A nanobody against an actinomycete LuxR family regulator

The starting design was a nanobody (VHH) that sat across a helix and the neighbouring strands of a LuxR family transcriptional regulator from Actinomycetes. All structures and binding outcomes described here were computed, and none was measured in an experiment.

Target, possibly a single domain of the protein: MTRVSLAALARDLLALARAADTGRIATTVHGGYDRSLRQTLMALRQGEHVHEHPGEVTVHVLHGRVRLVSGRDSWEGRPGDLLVMPERRHRMEAVQDCAFLFTTAR

Starting nanobody: QLQLVESGGGLVQAGGSLRLSCTASGSYLIIGWFRQGPGKEREFVAYIDGASGITYYADSVKGRFTISRDNAKNTLYLQMNSLKSEDTAVYYCAAHGIGPDSSGTVWGKGTRVTVSS

This is the structural model for those sequences.
Amino acid sequence: MTRVSLAALARDLLALARAADTGRIATTVHGGYDRSLRQTLMALRQGEHVHEHPGEVTVHVLHGRVRLVSGRDSWEGRPGDLLVMPERRHRMEAVQDCAFLFTTAR
Amino acid sequence: QLQLVESGGGLVQAGGSLRLSCTASGSYLIIGWFRQGPGKEREFVAYIDGASGITYYADSVKGRFTISRDNAKNTLYLQMNSLKSEDTAVYYCAAHGIGPDSSGTVWGKGTRVTVSS
Repeated sequence: MTRVSLAALARDLLALARAADTGRIATTVHGGYDRSLRQTLMALRQGEHVHEHPGEVTVHVLHGRVRLVSGRDSWEGRPGDLLVMPERRHRMEAVQDCAFLFTTAR
Repeated sequence: QLQLVESGGGLVQAGGSLRLSCTASGSYLIIGWFRQGPGKEREFVAYIDGASGITYYADSVKGRFTISRDNAKNTLYLQMNSLKSEDTAVYYCAAHGIGPDSSGTVWGKGTRVTVSS
């Protein structure tokens, strides 16, 4: 059994994202070529964004505020929110320094 | 439990190159390098994600430093090129470990790098 503290990891990644030249840090918490489930923790500095990945995705917001943008639609996520992502093009934007857990299935 | 041992530090002339090594005795999620210059706070240098191999750099070293791994040896490297006097520091290997006591970062003891002009 493997235990990971998402709170502790998110705190560390937030600090790193603030210092990184791209303002972005991500780490794979669970997954690999032999797994159907992949979970990636990502931290973004305020004003940064990530591009969309079509497919079945959920996002658990752990820290700060994120905005999902798809076409003319937008939604905001806050700590504790689960975002069930549309299966079309979208963008995650950091309204504040933020951290969230992506979950994807193959 | 995760332990980290750095090596490869030394004295080098400005414009020169040096390669640091860090051997890990255990598993980690992410691993990277920090440094602390004389009279300064410790600062981030570079990280590599344990699973994906994606790398991240501080702006001050981007384009000059390269982080890499040899998984067979469980060893992390930092190739430092075009060294400047500002790169003089104690360089630390650091990792976020896996296990019951994984709430924080594990640190090595550090290796000194001195860049002379």

Residues are numbered sequentially along each chain, not by an antibody scheme. On the target's helix, nanobody residues F34, F44 and Y47 gathered around L16, while H96 lay near A8, L9 and D12. Along the strands, the nanobody's I30, D49, A51 and Y56 covered target residues R24 to T28. Nanobody K62 formed a salt bridge with target D21, which also shared a backbone hydrogen bond with nanobody Y57. Mutations were made in the nanobody, each on the best design so far.

The first mutant, Y56K, replaced a tyrosine that rested against target R24 and I25 and hydrogen-bonded to the backbone of A26. It ranked far lower than the starting design. The nanobody could no longer be placed reliably, so the lysine's contacts were unknown. A flexible, charged chain probably could not replace the broad ring and its hydroxyl, particularly beside the positive R24.

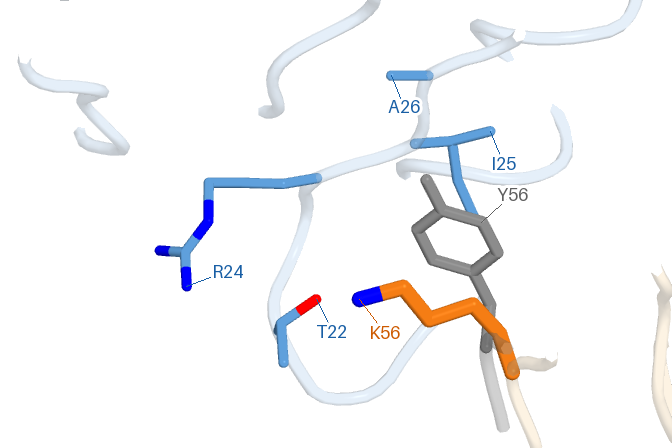
Y56K, with the old side chain in gray, the new one in orange, and target T22, R24, I25 and A26 in blue. In every panel, a dashed line is a polar contact in that particular model; the text follows the consensus of the predictions, so the two can differ.

D49A shortened an aspartate that touched target T27 and hydrogen-bonded to both T27 and the backbone of T28. Predicted binding was weaker. No dependable arrangement of the complex emerged, but alanine has no side-chain oxygen atoms, and the loss of polar contact with the strand was a likely cause.

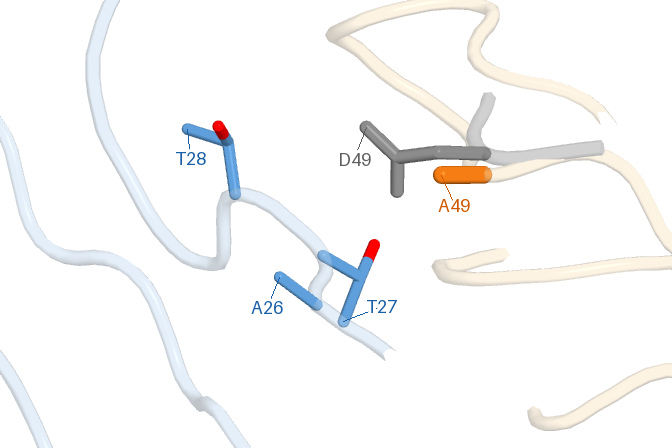
D49A beside target A26, T27 and T28.

D49Y put a tyrosine in place of the same partner of target T27 and T28. The modelled interaction became much weaker, and the nanobody's position was again uncertain. The ring may have been too bulky for a site that had held a compact carboxylate.

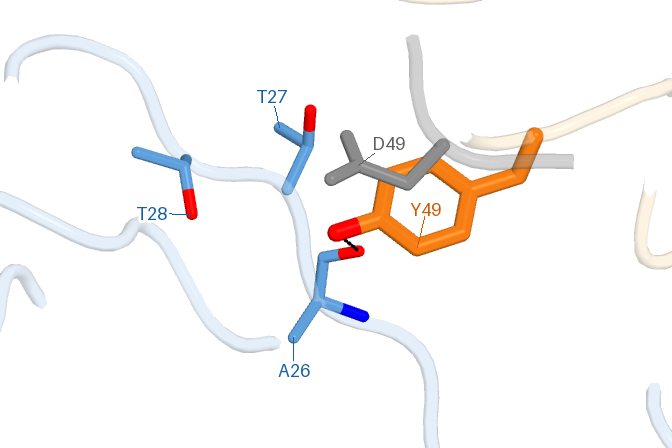
D49Y with target A26, T27 and T28.

P100S changed a proline in the nanobody's third binding loop that only grazed target R3. The mutant ranked about level with the starting design. Serine brushed R3 just as lightly, suggesting that the proline ring contributed little in this setting.

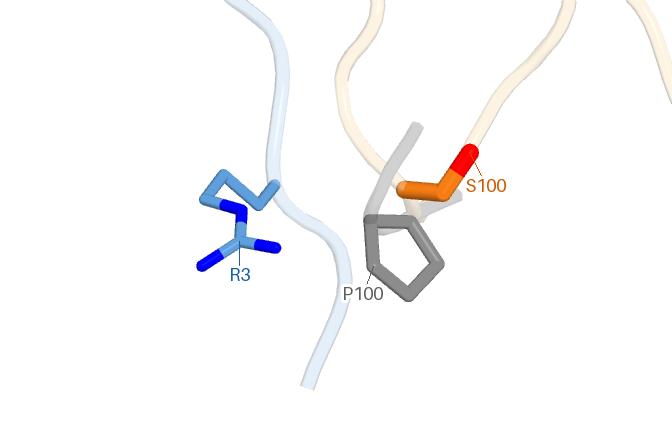
P100S near target R3.

Y56L exchanged the tyrosine lying on target R24 and I25, and bonded to the A26 backbone, for leucine. The mutation was predicted to impair binding severely. The complex was too uncertain for contacts to be read, but hydrophobic character alone seemed insufficient here, since leucine has neither a flat aromatic face nor a hydroxyl.

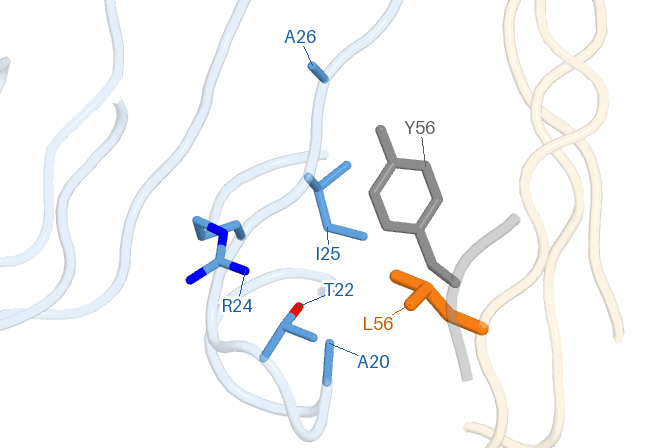
Y56L among target A20, T22, R24, I25 and A26.

D49E lengthened by one carbon the acidic side chain that bonded to target T27 and the T28 backbone. Predicted binding was essentially unchanged. Glutamate still touched and hydrogen-bonded to T27, although the bond to T28 disappeared, as did the contact between nanobody A51 and that residue. Keeping a carboxylate apparently mattered more than keeping its exact geometry.

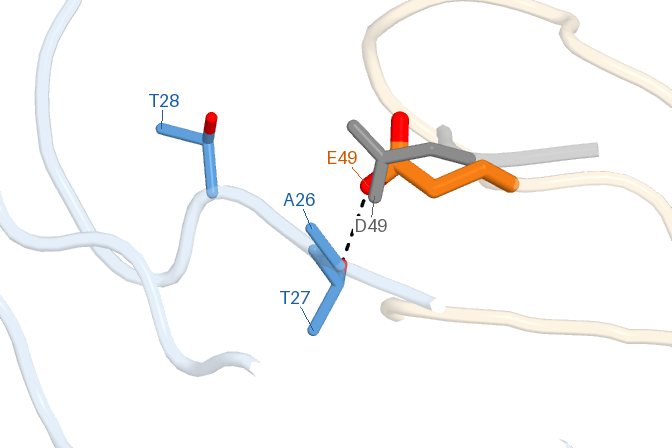
D49E alongside target A26, T27 and T28.

A51Y enlarged an alanine that leaned on target T28. The ranking hardly moved. Tyrosine kept that contact, reached target G31 and G32, and hydrogen-bonded to R38. The contacts did not explain why this wider reach brought no gain.

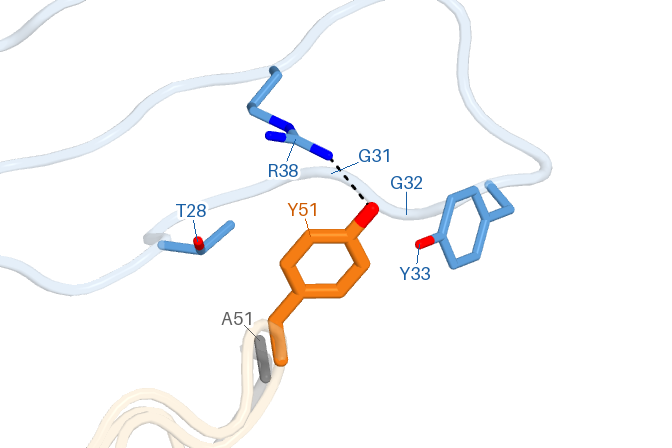
A51Y with target T28, G31, G32, Y33 and R38.

S52N altered a serine that had no lasting contact with the target. The modelled interaction stayed about as strong as before. Asparagine just skimmed target T28, and nanobody D49 lost its hydrogen bond to target T27. Position 52 seemed peripheral, and that single bond from D49 appeared dispensable.

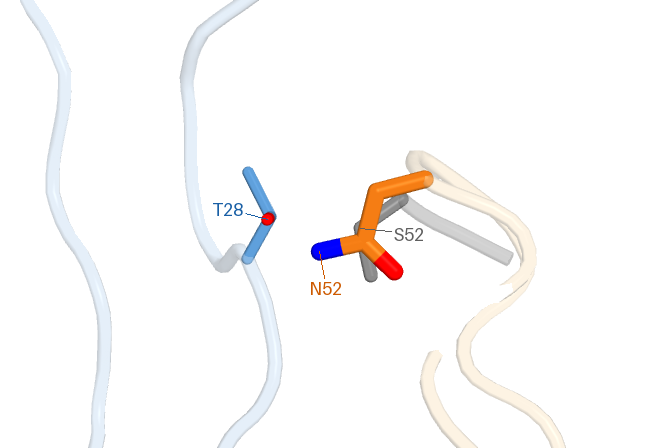
S52N near target T28.

P100Y introduced an aromatic ring where proline made glancing contact with target R3. It was predicted neither to improve nor to impair binding. Despite its size, tyrosine met R3 only faintly, so it probably found no additional surface to cover.

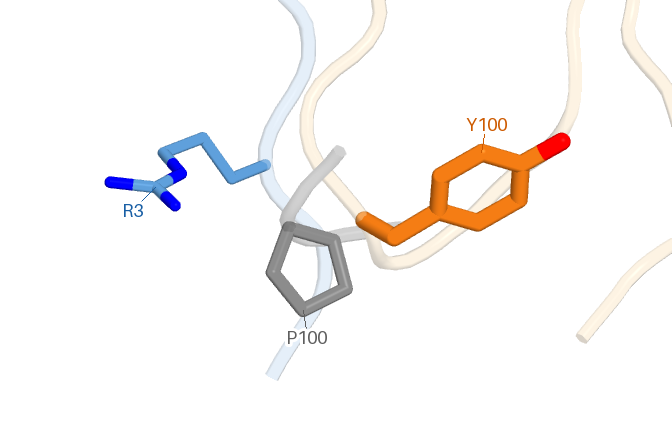
P100Y beside target R3.

Y56E substituted an acid for the tyrosine that contacted target R24, I25 and the A26 backbone. This mutant ranked lower, leaving the starting design as the best design so far. It had no trustworthy placement on the target. Attraction to R24 might explain why glutamate cost less than lysine or leucine, but all three results pointed to a need for the tyrosine's ring, its hydroxyl or both.

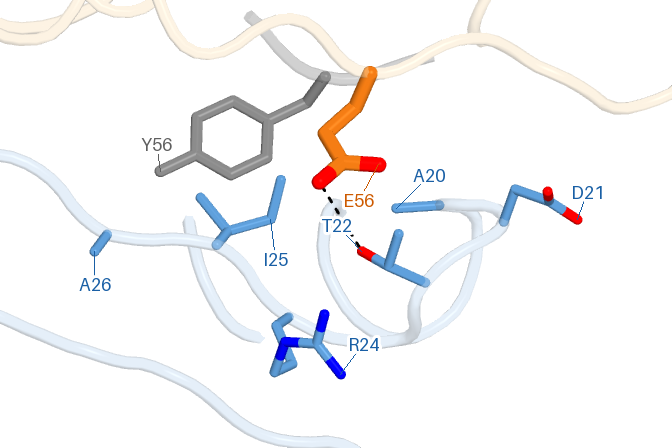
Y56E with target A20, D21, T22, R24, I25 and A26.

H96F replaced a histidine that sat against target A8 and L9 and hydrogen-bonded to D12. Predicted binding was stronger, and the mutant became the best design so far. Phenylalanine retained the contacts with A8 and L9 while giving up the hydrogen bond. A nonpolar ring probably suited these two hydrophobic helix residues well enough to outweigh that loss, as it costs less to withdraw from water than histidine does.

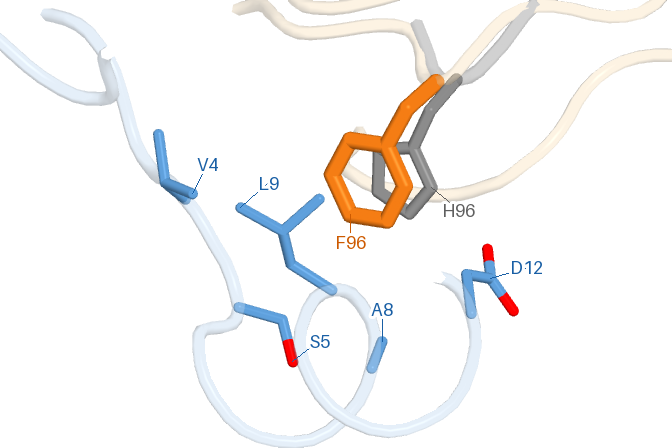
H96F among target V4, S5, A8, L9 and D12.

S103H, made on the design carrying H96F, changed a serine that touched target V4 and hydrogen-bonded to the backbone of S5. The mutation was predicted to diminish binding and was not kept. Histidine lost both contacts and instead lay against target R3, forming a hydrogen bond there. The small serine may have fitted closer to the target backbone than a ring could.

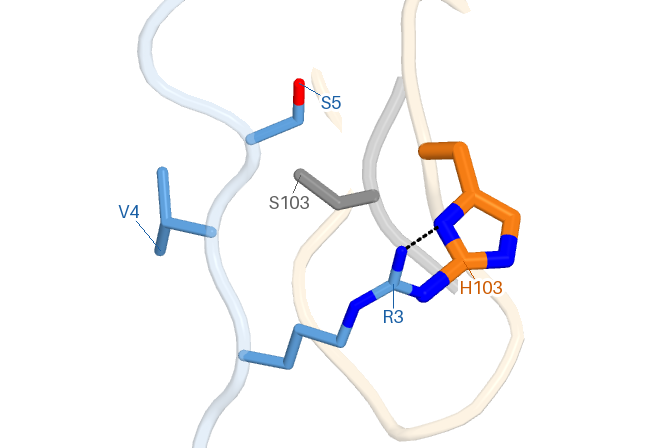
S103H beside target R3, V4 and S5.

A51K, also made on the H96F design, put lysine in place of the alanine resting on target T28. The modelled interaction grew stronger, making H96F+A51K the best design so far. Lysine kept the T28 contact, extended to target G31 and hydrogen-bonded to its backbone. Tyrosine had also reached G31 without benefit, so the gain may have come from a flexible chain delivering an amino group to the backbone carbonyl. The comparison was imperfect, however, because tyrosine had been tested without H96F.

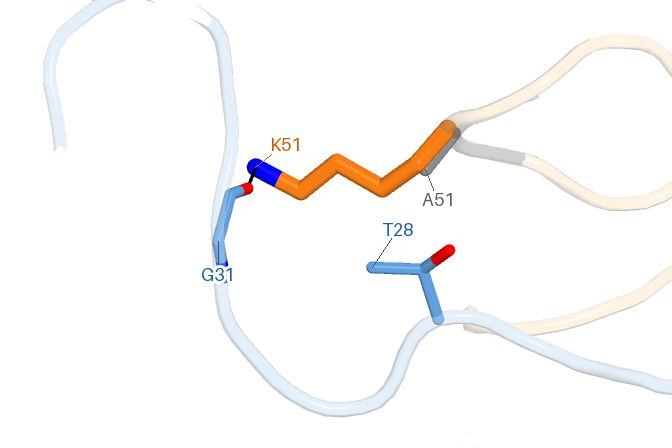
A51K with target T28 and G31.

P100R was made on this double mutant, in which the proline's backbone hydrogen-bonded to target R3. It ranked lower and was set aside. Arginine lacked that bond and only brushed target M1. Elsewhere, nanobody S103 gained a hydrogen bond to the R3 backbone, while nanobody I30 lost contact with target I25. Since serine and tyrosine had been tolerated in the starting design, the cause may have been positive charge near R3 or disturbance of a loop that now sat differently.

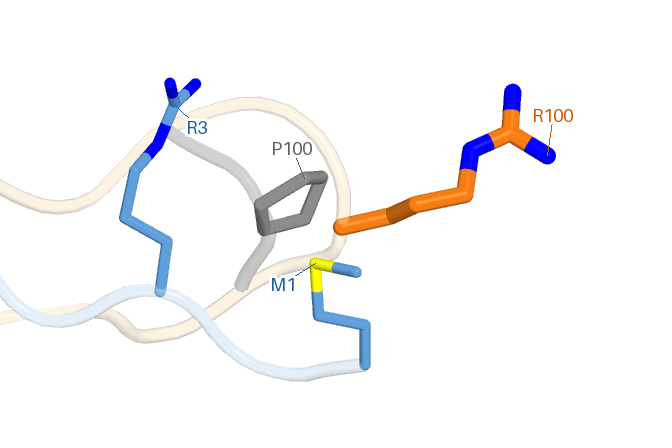
P100R near target M1 and R3.

G104K, again on H96F+A51K, added a long side chain at a glycine with no persistent target contact. Predicted binding was far weaker. Lysine found no stable partner either, but contacts shifted elsewhere. Nanobody L29 lost a backbone hydrogen bond to target T27, and I30 parted from target I25, while nanobody Y47 and Y56 gained contacts with target I25 and A26, respectively. Glycine may have allowed a loop shape or close fit that lysine could not, although the contacts alone did not explain so large a drop.

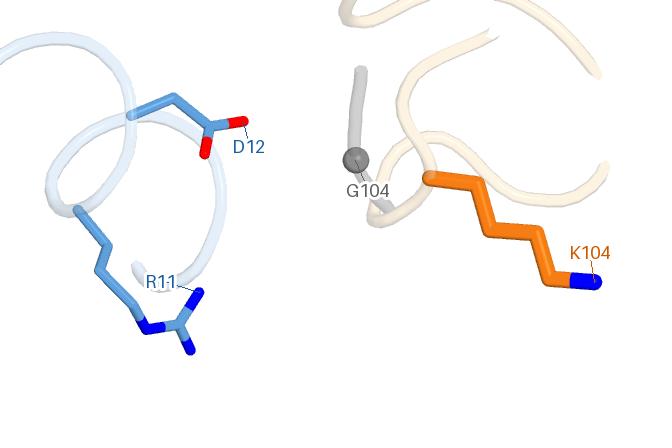
G104K with target R11 and D12.

D49L, on the same double mutant, swapped the aspartate bonded to target T27 and the T28 backbone for a nonpolar residue of similar shape. The mutant ranked much lower, and its position on the target could not be established. Together with the alanine, tyrosine and glutamate results, this suggested that the site needed a carboxylate, or a similar polar group, to satisfy the strand's hydrogen-bond donors.

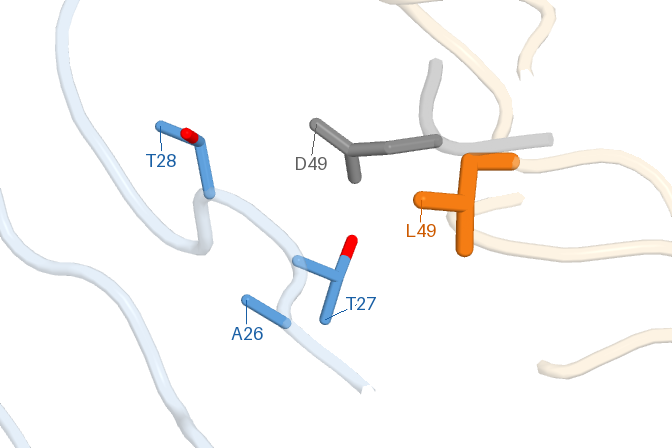
D49L beside target A26, T27 and T28.

The best design overall was H96F+A51K, which ranked far higher than the starting design. Its interface was predicted with moderate confidence.

Final nanobody: QLQLVESGGGLVQAGGSLRLSCTASGSYLIIGWFRQGPGKEREFVAYIDGKSGITYYADSVKGRFTISRDNAKNTLYLQMNSLKSEDTAVYYCAAFGIGPDSSGTVWGKGTRVTVSS

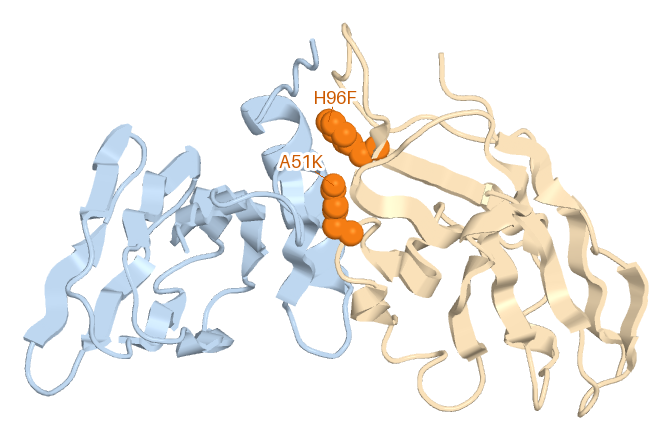
The whole final complex, with the target in pale blue, the nanobody in pale orange, and the side chains introduced by H96F+A51K as orange spheres.

Taken together, the predictions favored a binder that met the target's helix with nonpolar side chains. Phenylalanine at position 96 served target A8 and L9 better than histidine did. Nanobody F34, F44 and Y47 surrounded target L16, while L29 and I30 covered hydrophobic target residues including L9, L13 and I25. Nanobody Y57 and K62 held target D21, despite the like charge of nanobody D59 nearby, and T105 hydrogen-bonded to target D12. Apart from position 96, these roles rested on modelled contacts and were not tested by mutation.

Along the target's strands, the predictions favored tyrosine at nanobody position 56, an acidic side chain at 49, and lysine at 51 reaching the backbone of target G31. In the third binding loop they favored keeping the small S103 and G104. They weighed against charged or aliphatic replacements at 56, nonpolar or aromatic residues at 49, arginine at 100, histidine at 103 and lysine at 104.